The target is the ribonuclease P protein component from an unclassified Desulfotomaculum.

Target sequence: MSSCFRIIKKNREFRWVFRVGRSVSNSSLVLYIRRNKDSSEKRFGFSVGKKVGKAVVRNRVKRLLKEICRVNKEVFPCGNDYVIIARKSAALENYHTLLDKLFLLLKKNQGGRAAGKASLGKTSLGKT

Starting minibinder: EEFSEEAEKELEKIVREIAKIILSEGVNEELIDELFDRLIKAFSKANGEDIDPDELEDNPEFMQELMDFFFEVYEDYVEEQEENQ

A model of the two together, with the target as the first chain:
Amino acid sequence: MSSCFRIIKKNREFRWVFRVGRSVSNSSLVLYIRRNKDSSEKRFGFSVGKKVGKAVVRNRVKRLLKEICRVNKEVFPCGNDYVIIARKSAALENYHTLLDKLFLLLKKNQGGRAAGKASLGKTSLGKT
Amino acid sequence: EEFSEEAEKELEKIVREIAKIILSEGVNEELIDELFDRLIKAFSKANGEDIDPDELEDNPEFMQELMDFFFEVYEDYVEEQEENQ
């Protein structure tokens, strides 16, 4: 049973992840990850801007991302804050597509090391 | 929330300034914190509110709207930098 799941709702929490976290991205999502002070805690923030769509679409995408993280919380290591940002392409994607894309981002980050600013360039290379 | 064109441009300018500092590899936490406080005040004013940055934590809907706006502009800026050679 995980007691460490939380949703990031405070500006200070977003700012903290943002200032020292690193990001990985694909066509639909951006994932920021930052270590936090409580190694037993993990916190999630979700952001869906107006370019993704009208309010109904934005609310749908946000709900899907929240549910993906809630159902699969054990895949996300404790001791980190996660901010998940939807890009325009996420507007048309279903639960399973978003799940797969988020897991690929998480897997890329877990590939044996934290890659500071350079991870953005390596992500765009796609490795092939 | 929809803003006047002038308010939106001012807010966008502040976010882009924050993005420039973050991406410049320099550590300037004092300046970043000051710019975030300016952003919060300007965003509150654009919404016809007077929310104190110290009380932002008690207003989660305002916080979510602010962060949605921030990340949209910030990620646009990042994308623009990747397209510029």

All structures and outcomes here were computed, and none was measured in an assay.

## Design 1: I40E/E75N/E79R

In the binder's second helix, I40 only grazed target N11 and R15. In its third helix, E75 lay against target V30 and hydrogen-bonded to Y32, while E79 formed a salt bridge with target R87.

The design ranked worse than the starting sequence, which remained the current lead. It could not be placed reliably on the target. Turning an acid that faced R87 into another arginine may have caused repulsion, but the other replacements could also have contributed.

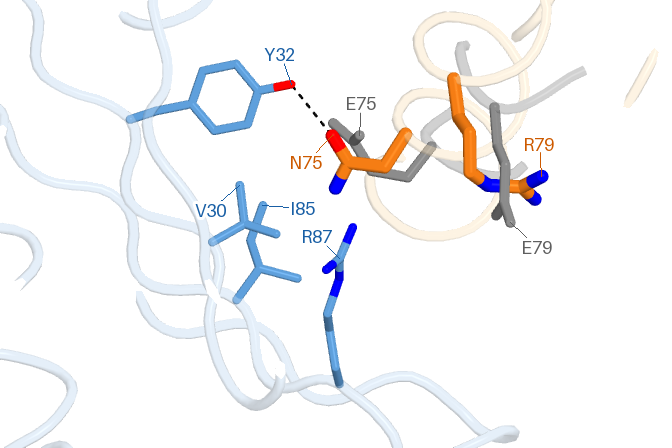
E75N and E79R near target V30, Y32, I85 and R87, with old side chains in gray, new ones in orange and target residues in blue. Throughout, dashed lines are the polar contacts of just the one model drawn; the description keeps to bonds found in a majority of the models.

## Design 2: M63T

Binder M63, early in helix 3, rested against target N11 and F14.

Predicted affinity rose, and this became the current lead. T63 kept those neighbors and also touched target K10. A short, partly polar side chain may suit this mixed polar and aromatic patch better than a long, flexible methionine.

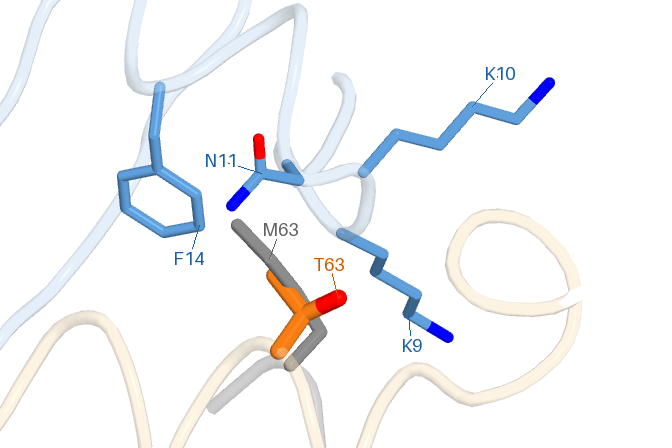
M63T beside target K9, K10, N11 and F14.

## Design 3: L66Q/D68F/E72K

All three positions were in binder helix 3. L66 hardly reached target N11. D68 hydrogen-bonded to target S47 and the V48 backbone, lay against V48 and paired with K62. E72 sat along target G49, K50 and K51, hydrogen-bonding to the backbone of both lysines.

The result was a large predicted loss, with no dependable model of the complex. Neither phenylalanine nor lysine can accept hydrogen bonds as a carboxylate does, and K72 probably brought positive charge to an already basic loop. The individual costs were not separated.

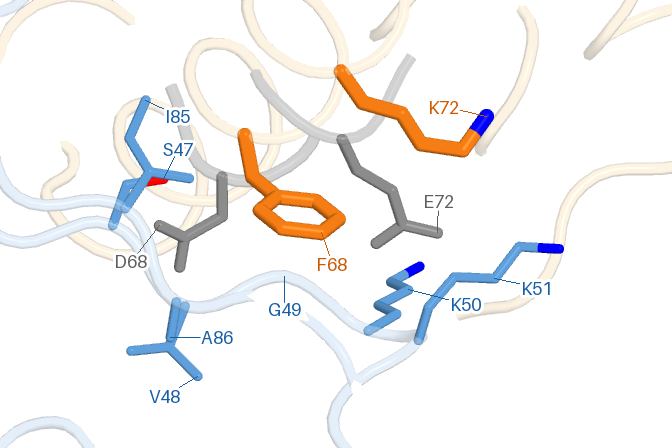
D68F and E72K along target S47, V48, G49, K50 and K51.

## Design 4: D33E/E57D/E75H

Binder D33, in helix 2, formed salt bridges with target R15 and R19. E57, in the loop before helix 3, touched target K10 and paired with R12. E75 met target V30 and Y32.

The ranking was essentially unchanged, so the current lead stayed. H75 kept the hydrogen bond to target Y32 and added packing against it. However, E33 paired only with target R15, D57 touched only K10, and binder D68 lost its salt bridge to target K62. Gains and losses may have canceled.

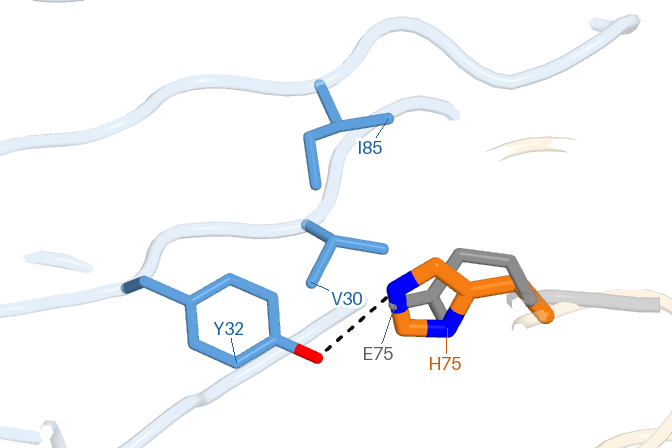
E75H next to target V30, Y32 and I85.

## Design 5: I22K/D33E/E57D

Binder I22, in helix 1, leaned on target F18. As before, D33 paired with target R15 and R19, and E57 contacted target K10 and R12.

The calculation favored this combination, and it became the current lead. K22 lay across target F18 and R19 and hydrogen-bonded to the F18 backbone. E33 held both arginines and also packed against R19, while D57 kept only K10. Binder I18 gained contact with target F18 and binder F71 with target Y32, although the bridge from binder D68 to target K62 disappeared.

The comparison with design 4 hints that I22K helped, perhaps because lysine offers both a greasy stem and a hydrogen-bonding tip. It was never tested alone, though.

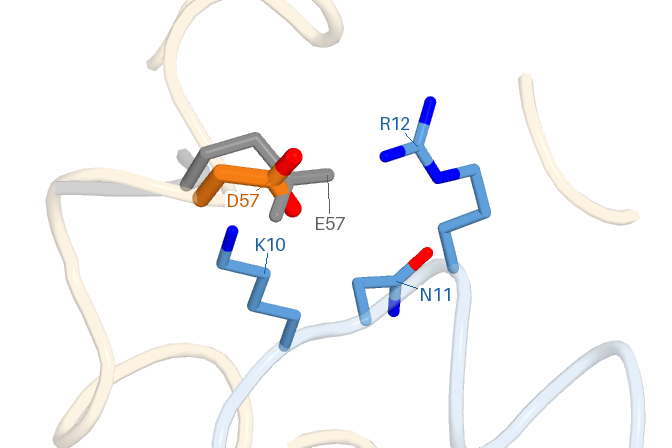
E57D beside target K10, N11 and R12.

## Design 6: F36V

The ring of binder F36, in helix 2, sat against target R15 and F18.

The predicted effect was negative, and the replacement was dropped. V36 still touched target R15 but no longer reached F18. New hydrogen bonds from binder K22 and D57 to the target backbone did not compensate. This site probably needs a side chain large enough to span the arginine and the aromatic ring.

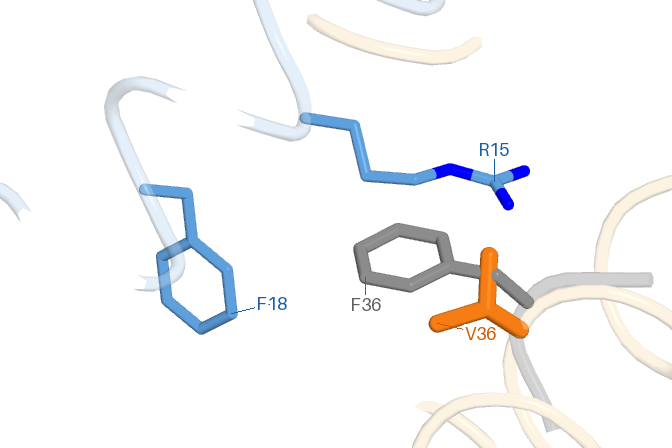
F36V facing target R15 and F18.

## Design 7: E1A/D57N/P60R

Binder E1, at the N-terminus, made a backbone hydrogen bond to target K50. D57 touched target K10, and P60, early in helix 3, touched target K9.

This design ranked level with the current lead and was not kept. A1 preserved the backbone bond. N57 hydrogen-bonded to the backbone of target N11 and R12, and binder D58 gained a salt bridge with target K10. R60 placed a positive charge close to target K9, which may have offset those additions.

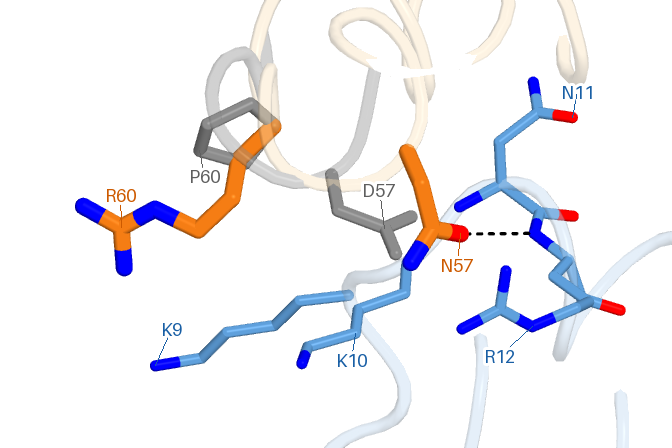
D57N and P60R near target K9, K10, N11 and R12.

## Design 8: K22M/E29K/Y74H

Binder K22 covered target F18 and R19 and bonded to the F18 backbone. E29, in helix 2, brushed target R19, and Y74, in helix 3, lay against target F18.

Predicted affinity held steady, leaving the current lead in place. M22 and H74 preserved the packing at their positions, but the hydrogen bond from position 22 was gone, K29 put a like charge beside target R19, and binder F71 left target Y32. The contacts do not explain why this cost so little, and they caution against crediting design 5 to the lysine's hydrogen bond.

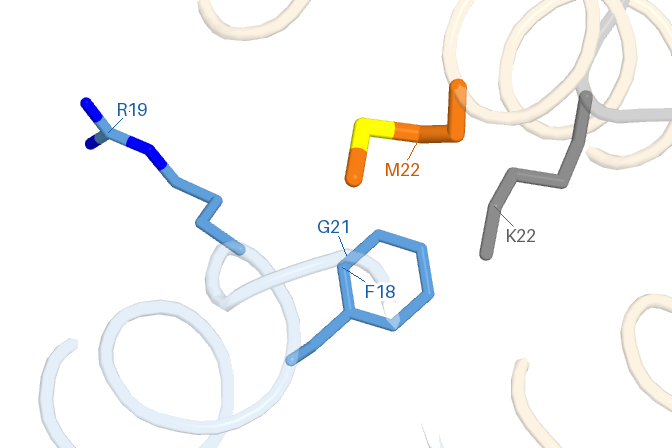
K22M beside target F18, R19 and G21.

## Design 9: E72D

Binder E72 lay against target G49 and K51 and hydrogen-bonded to the backbone of K50 and K51.

There was no clear predicted gain or loss, and E72 was retained. D72 made the same contacts, suggesting that the carboxylate mattered more here than the length of the side chain carrying it.

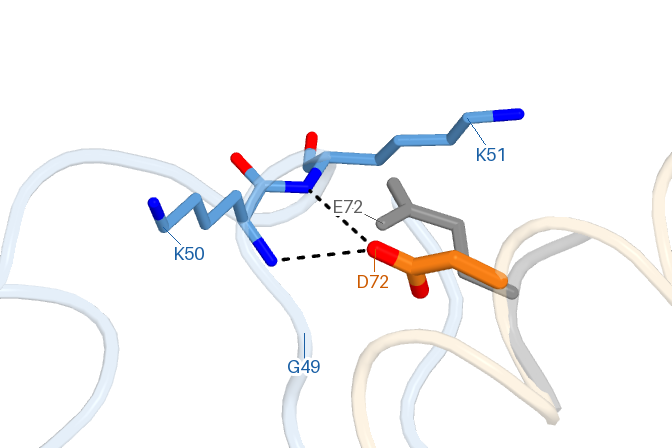
E72D at target G49, K50 and K51.

## Design 10: E1R

Binder E1 met the target through its backbone hydrogen bond to K50.

The calculation was indifferent to the replacement, which was not carried forward. R1 only skimmed target K50, while binder D76 picked up packing against target K51. Since a charge reversal and loss of the bond were tolerated, the terminus probably contributed little.

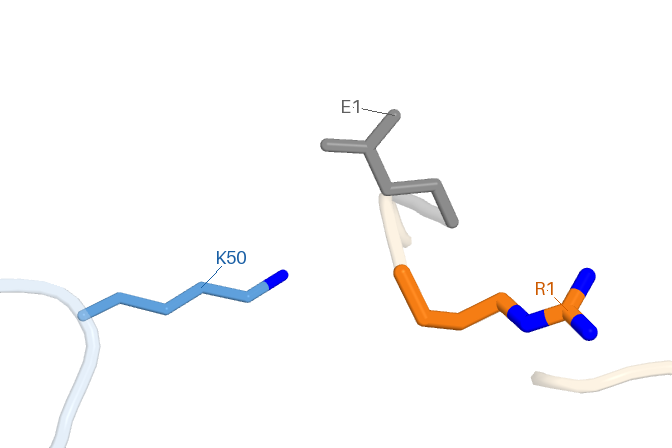
E1R near target K50.

## Design 11: E1Q/E29Q/E75H

Binder E1 had its backbone bond to target K50, and E29 made only glancing contact with target R19. E75 touched target V30 and hydrogen-bonded to Y32.

This set ranked better and became the current lead. Q1 kept the backbone bond, Q29 packed against target R19 and hydrogen-bonded to it, and H75 added packing on target Y32 while keeping its earlier contacts. Closer fits at 29 and 75 are plausible reasons, but neither was isolated, and E75H had also been part of the neutral design 4.

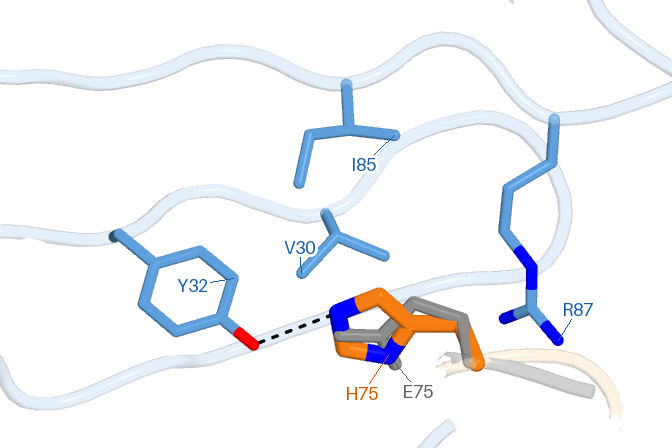
E75H among target V30, Y32, I85 and R87.

## Design 12: F36L/K45R/N47A

Binder F36 spanned target R15 and F18. K45 and N47, later in helix 2, had no lasting contact with the target.

Predicted affinity fell, and the current lead stood. R45 and A47 made no steady contacts either, while L36 reached target R15 but missed F18. Binder Q29 lost its hydrogen bond to target R19, binder I32 its contact with that arginine, and binder F71 its contact with target V83, despite a new bridge from binder D37 to target R15. The resemblance to F36V makes the missing ring the likeliest cause.

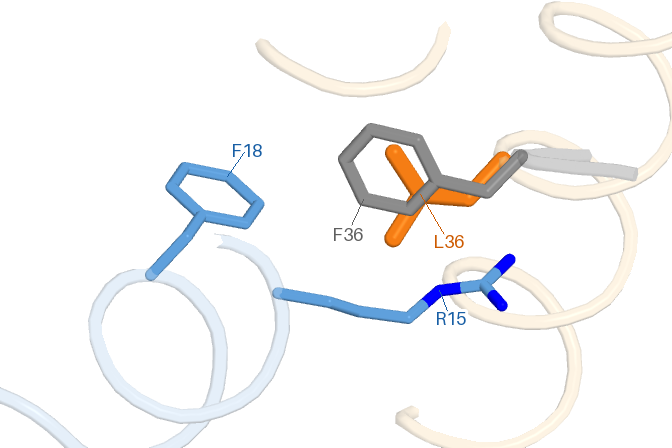
F36L facing target R15 and F18.

## Design 13: E30K/K41Y/E79D

Binder E30 and K41, both in helix 2, did not engage the target consistently. E79 paired with target R87.

The predicted effect was neutral, and nothing was kept. K30 and Y41 likewise found no steady partner, and D79 maintained the salt bridge. Either acid appeared able to reach target R87.

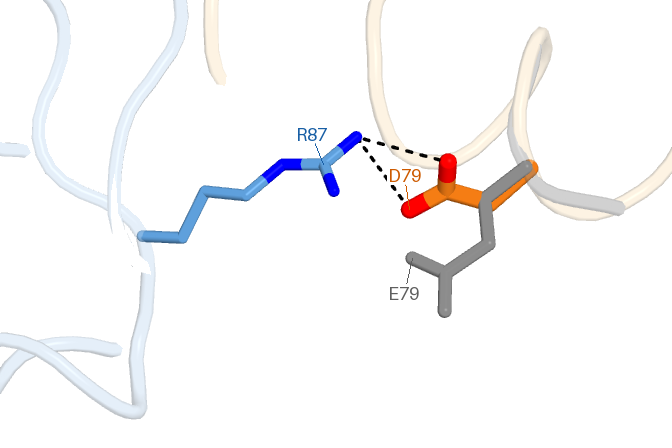
E79D beside target R87.

## Design 14: L56V/F71I/E72V

Binder L56, in the loop before helix 3, touched target N11. F71 nestled among target F18, Y32, V83 and I85, and E72 bonded to the backbone of target K50 and K51.

The calculation strongly disfavored this design. V56 still touched target N11, but I71 kept only F18 and I85, and V72 retained packing without the hydrogen bonds. Binder I18 and K22 also came away from target F18. An underfilled hydrophobic patch and a missing carboxylate probably both mattered, though their shares are unknown.

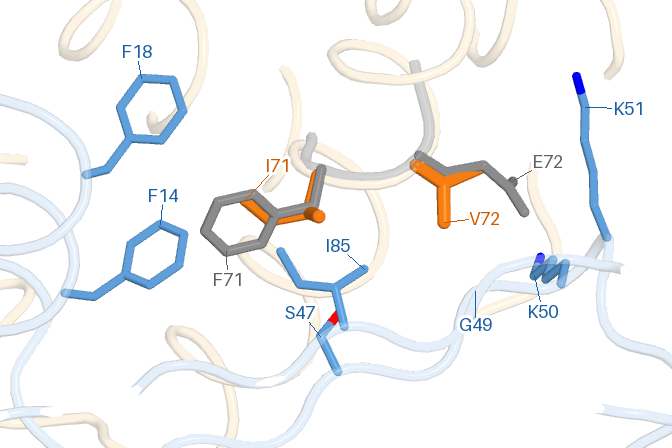
F71I and E72V near target F14, F18, G49, K50, K51 and I85.

## Design 15: D68M

Binder D68 hydrogen-bonded to target S47 and the V48 backbone and lay against V48.

This single replacement produced a large predicted loss. M68 made only faint contact with target S47, V48 and K62, and binder Q64 lost its hydrogen bond to the target F46 backbone. Aspartate apparently anchored helix 3 to this strand and loop, which a nonpolar side chain could not do. That reading also fits design 3, which contained D68F.

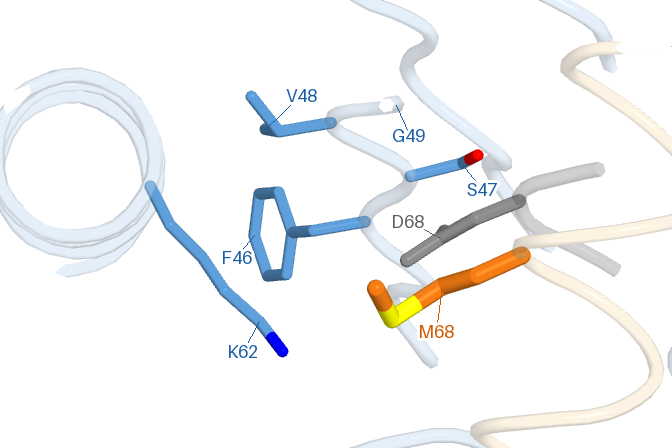
D68M along target F46, S47, V48, G49 and K62.

## Design 16: K41Y

Binder K41, in helix 2, had no regular partner on the target.

The ranking barely moved, and the current lead was retained. Y41 had no partner either, consistent with a position outside the interface. A hydrogen bond appeared between binder D57 and the target N11 backbone without evident benefit.

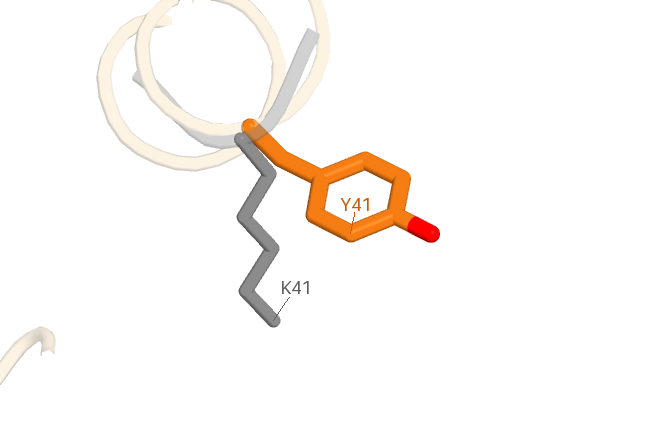
K41Y, with no target residue close enough to be drawn.

## Design 17: F36R/P60K/Y74S

Binder F36 rested on target R15 and F18, P60 on target K9, and Y74 on target F18.

Predicted affinity fell sharply, and no trustworthy binding arrangement emerged. The replacements removed aromatic rings from around target F18 and put positive charges at positions that had faced target R15 and K9. Either change could have hurt, and the result agreed with the earlier losses involving position 36.

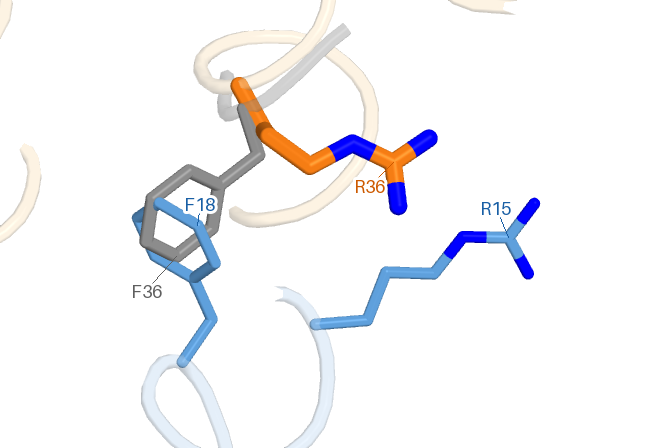
F36R near target R15 and F18.

## Design 18: L56W/Q64D/H75S

Binder L56 touched target N11, and Q64, in helix 3, hydrogen-bonded to the target F46 backbone. H75 lay against target V30 and Y32 and bonded to the latter.

The design ranked far worse and was discarded. W56 scarcely touched target N11. D64 lost the backbone bond and only approached target K62, while S75 left Y32 and merely grazed V30 and I85. The shorter side chains at 64 and 75 probably fell short of their partners, and tryptophan may have fitted the loop poorly, but no single cause was established.

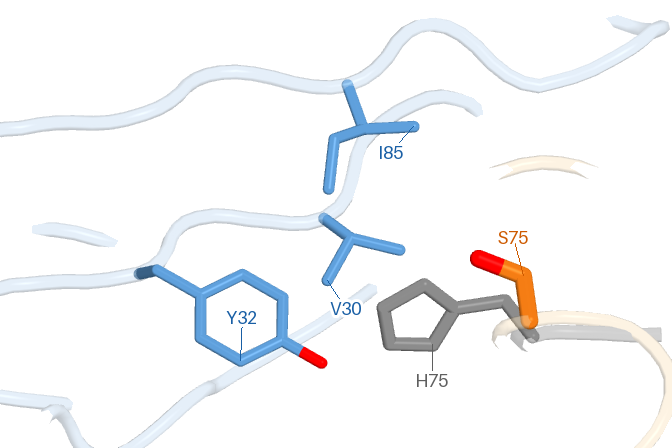
H75S near target V30, Y32 and I85.

## What the predictions favor

Design 11 was the best overall, carrying E1Q/I22K/E29Q/D33E/E57D/M63T/E75H. It ranked far better than the start, and its interface was modelled with confidence.

Final sequence: QEFSEEAEKELEKIVREIAKIKLSEGVNQELIEELFDRLIKAFSKANGEDIDPDELDDNPEFTQELMDFFFEVYHDYVEEQEENQ

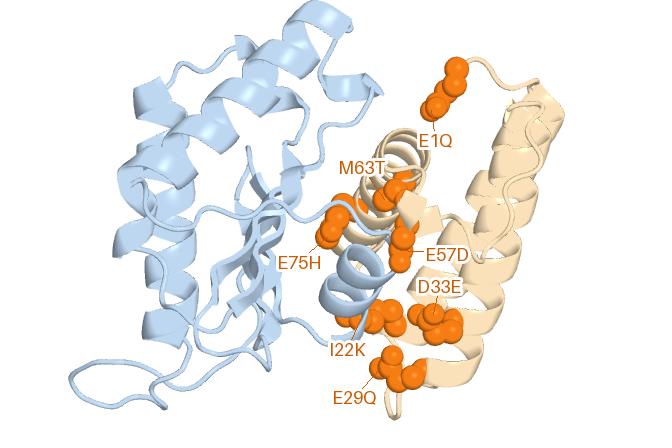
The final complex, with the target in pale blue, the binder in pale orange and side chains that differ from the start as orange spheres.

The predictions favored a binder with aromatic packing around target F18 and acids placed against the surrounding basic surface. The clearest single-replacement evidence supported aspartate at binder 68 for target S47 and V48, phenylalanine at 36 for target R15 and F18, and threonine over methionine at 63, beside target N11 and F14.

Evidence from combined replacements supported a large aromatic at binder 71 for target F18, Y32, V83 and I85, and glutamine at 64 for the target F46 backbone. Either acid served at binder 72, facing the backbone of target K50 and K51, and at 79, facing target R87. Binder K22, Q29 and E33 around target R19, and H75 against target Y32, belonged to favored combinations without earning individual credit. Binder positions 1 and 41 were tolerant.

The changes to avoid, by these predictions, were shrinking the rings at binder 36 or 71, putting nonpolar residues at 68 or 72, and shortening 64 or 75. Positive charge at 36, 72 or 79 appeared only in disfavored combinations, although it was tolerated at peripheral sites such as 29 and 60.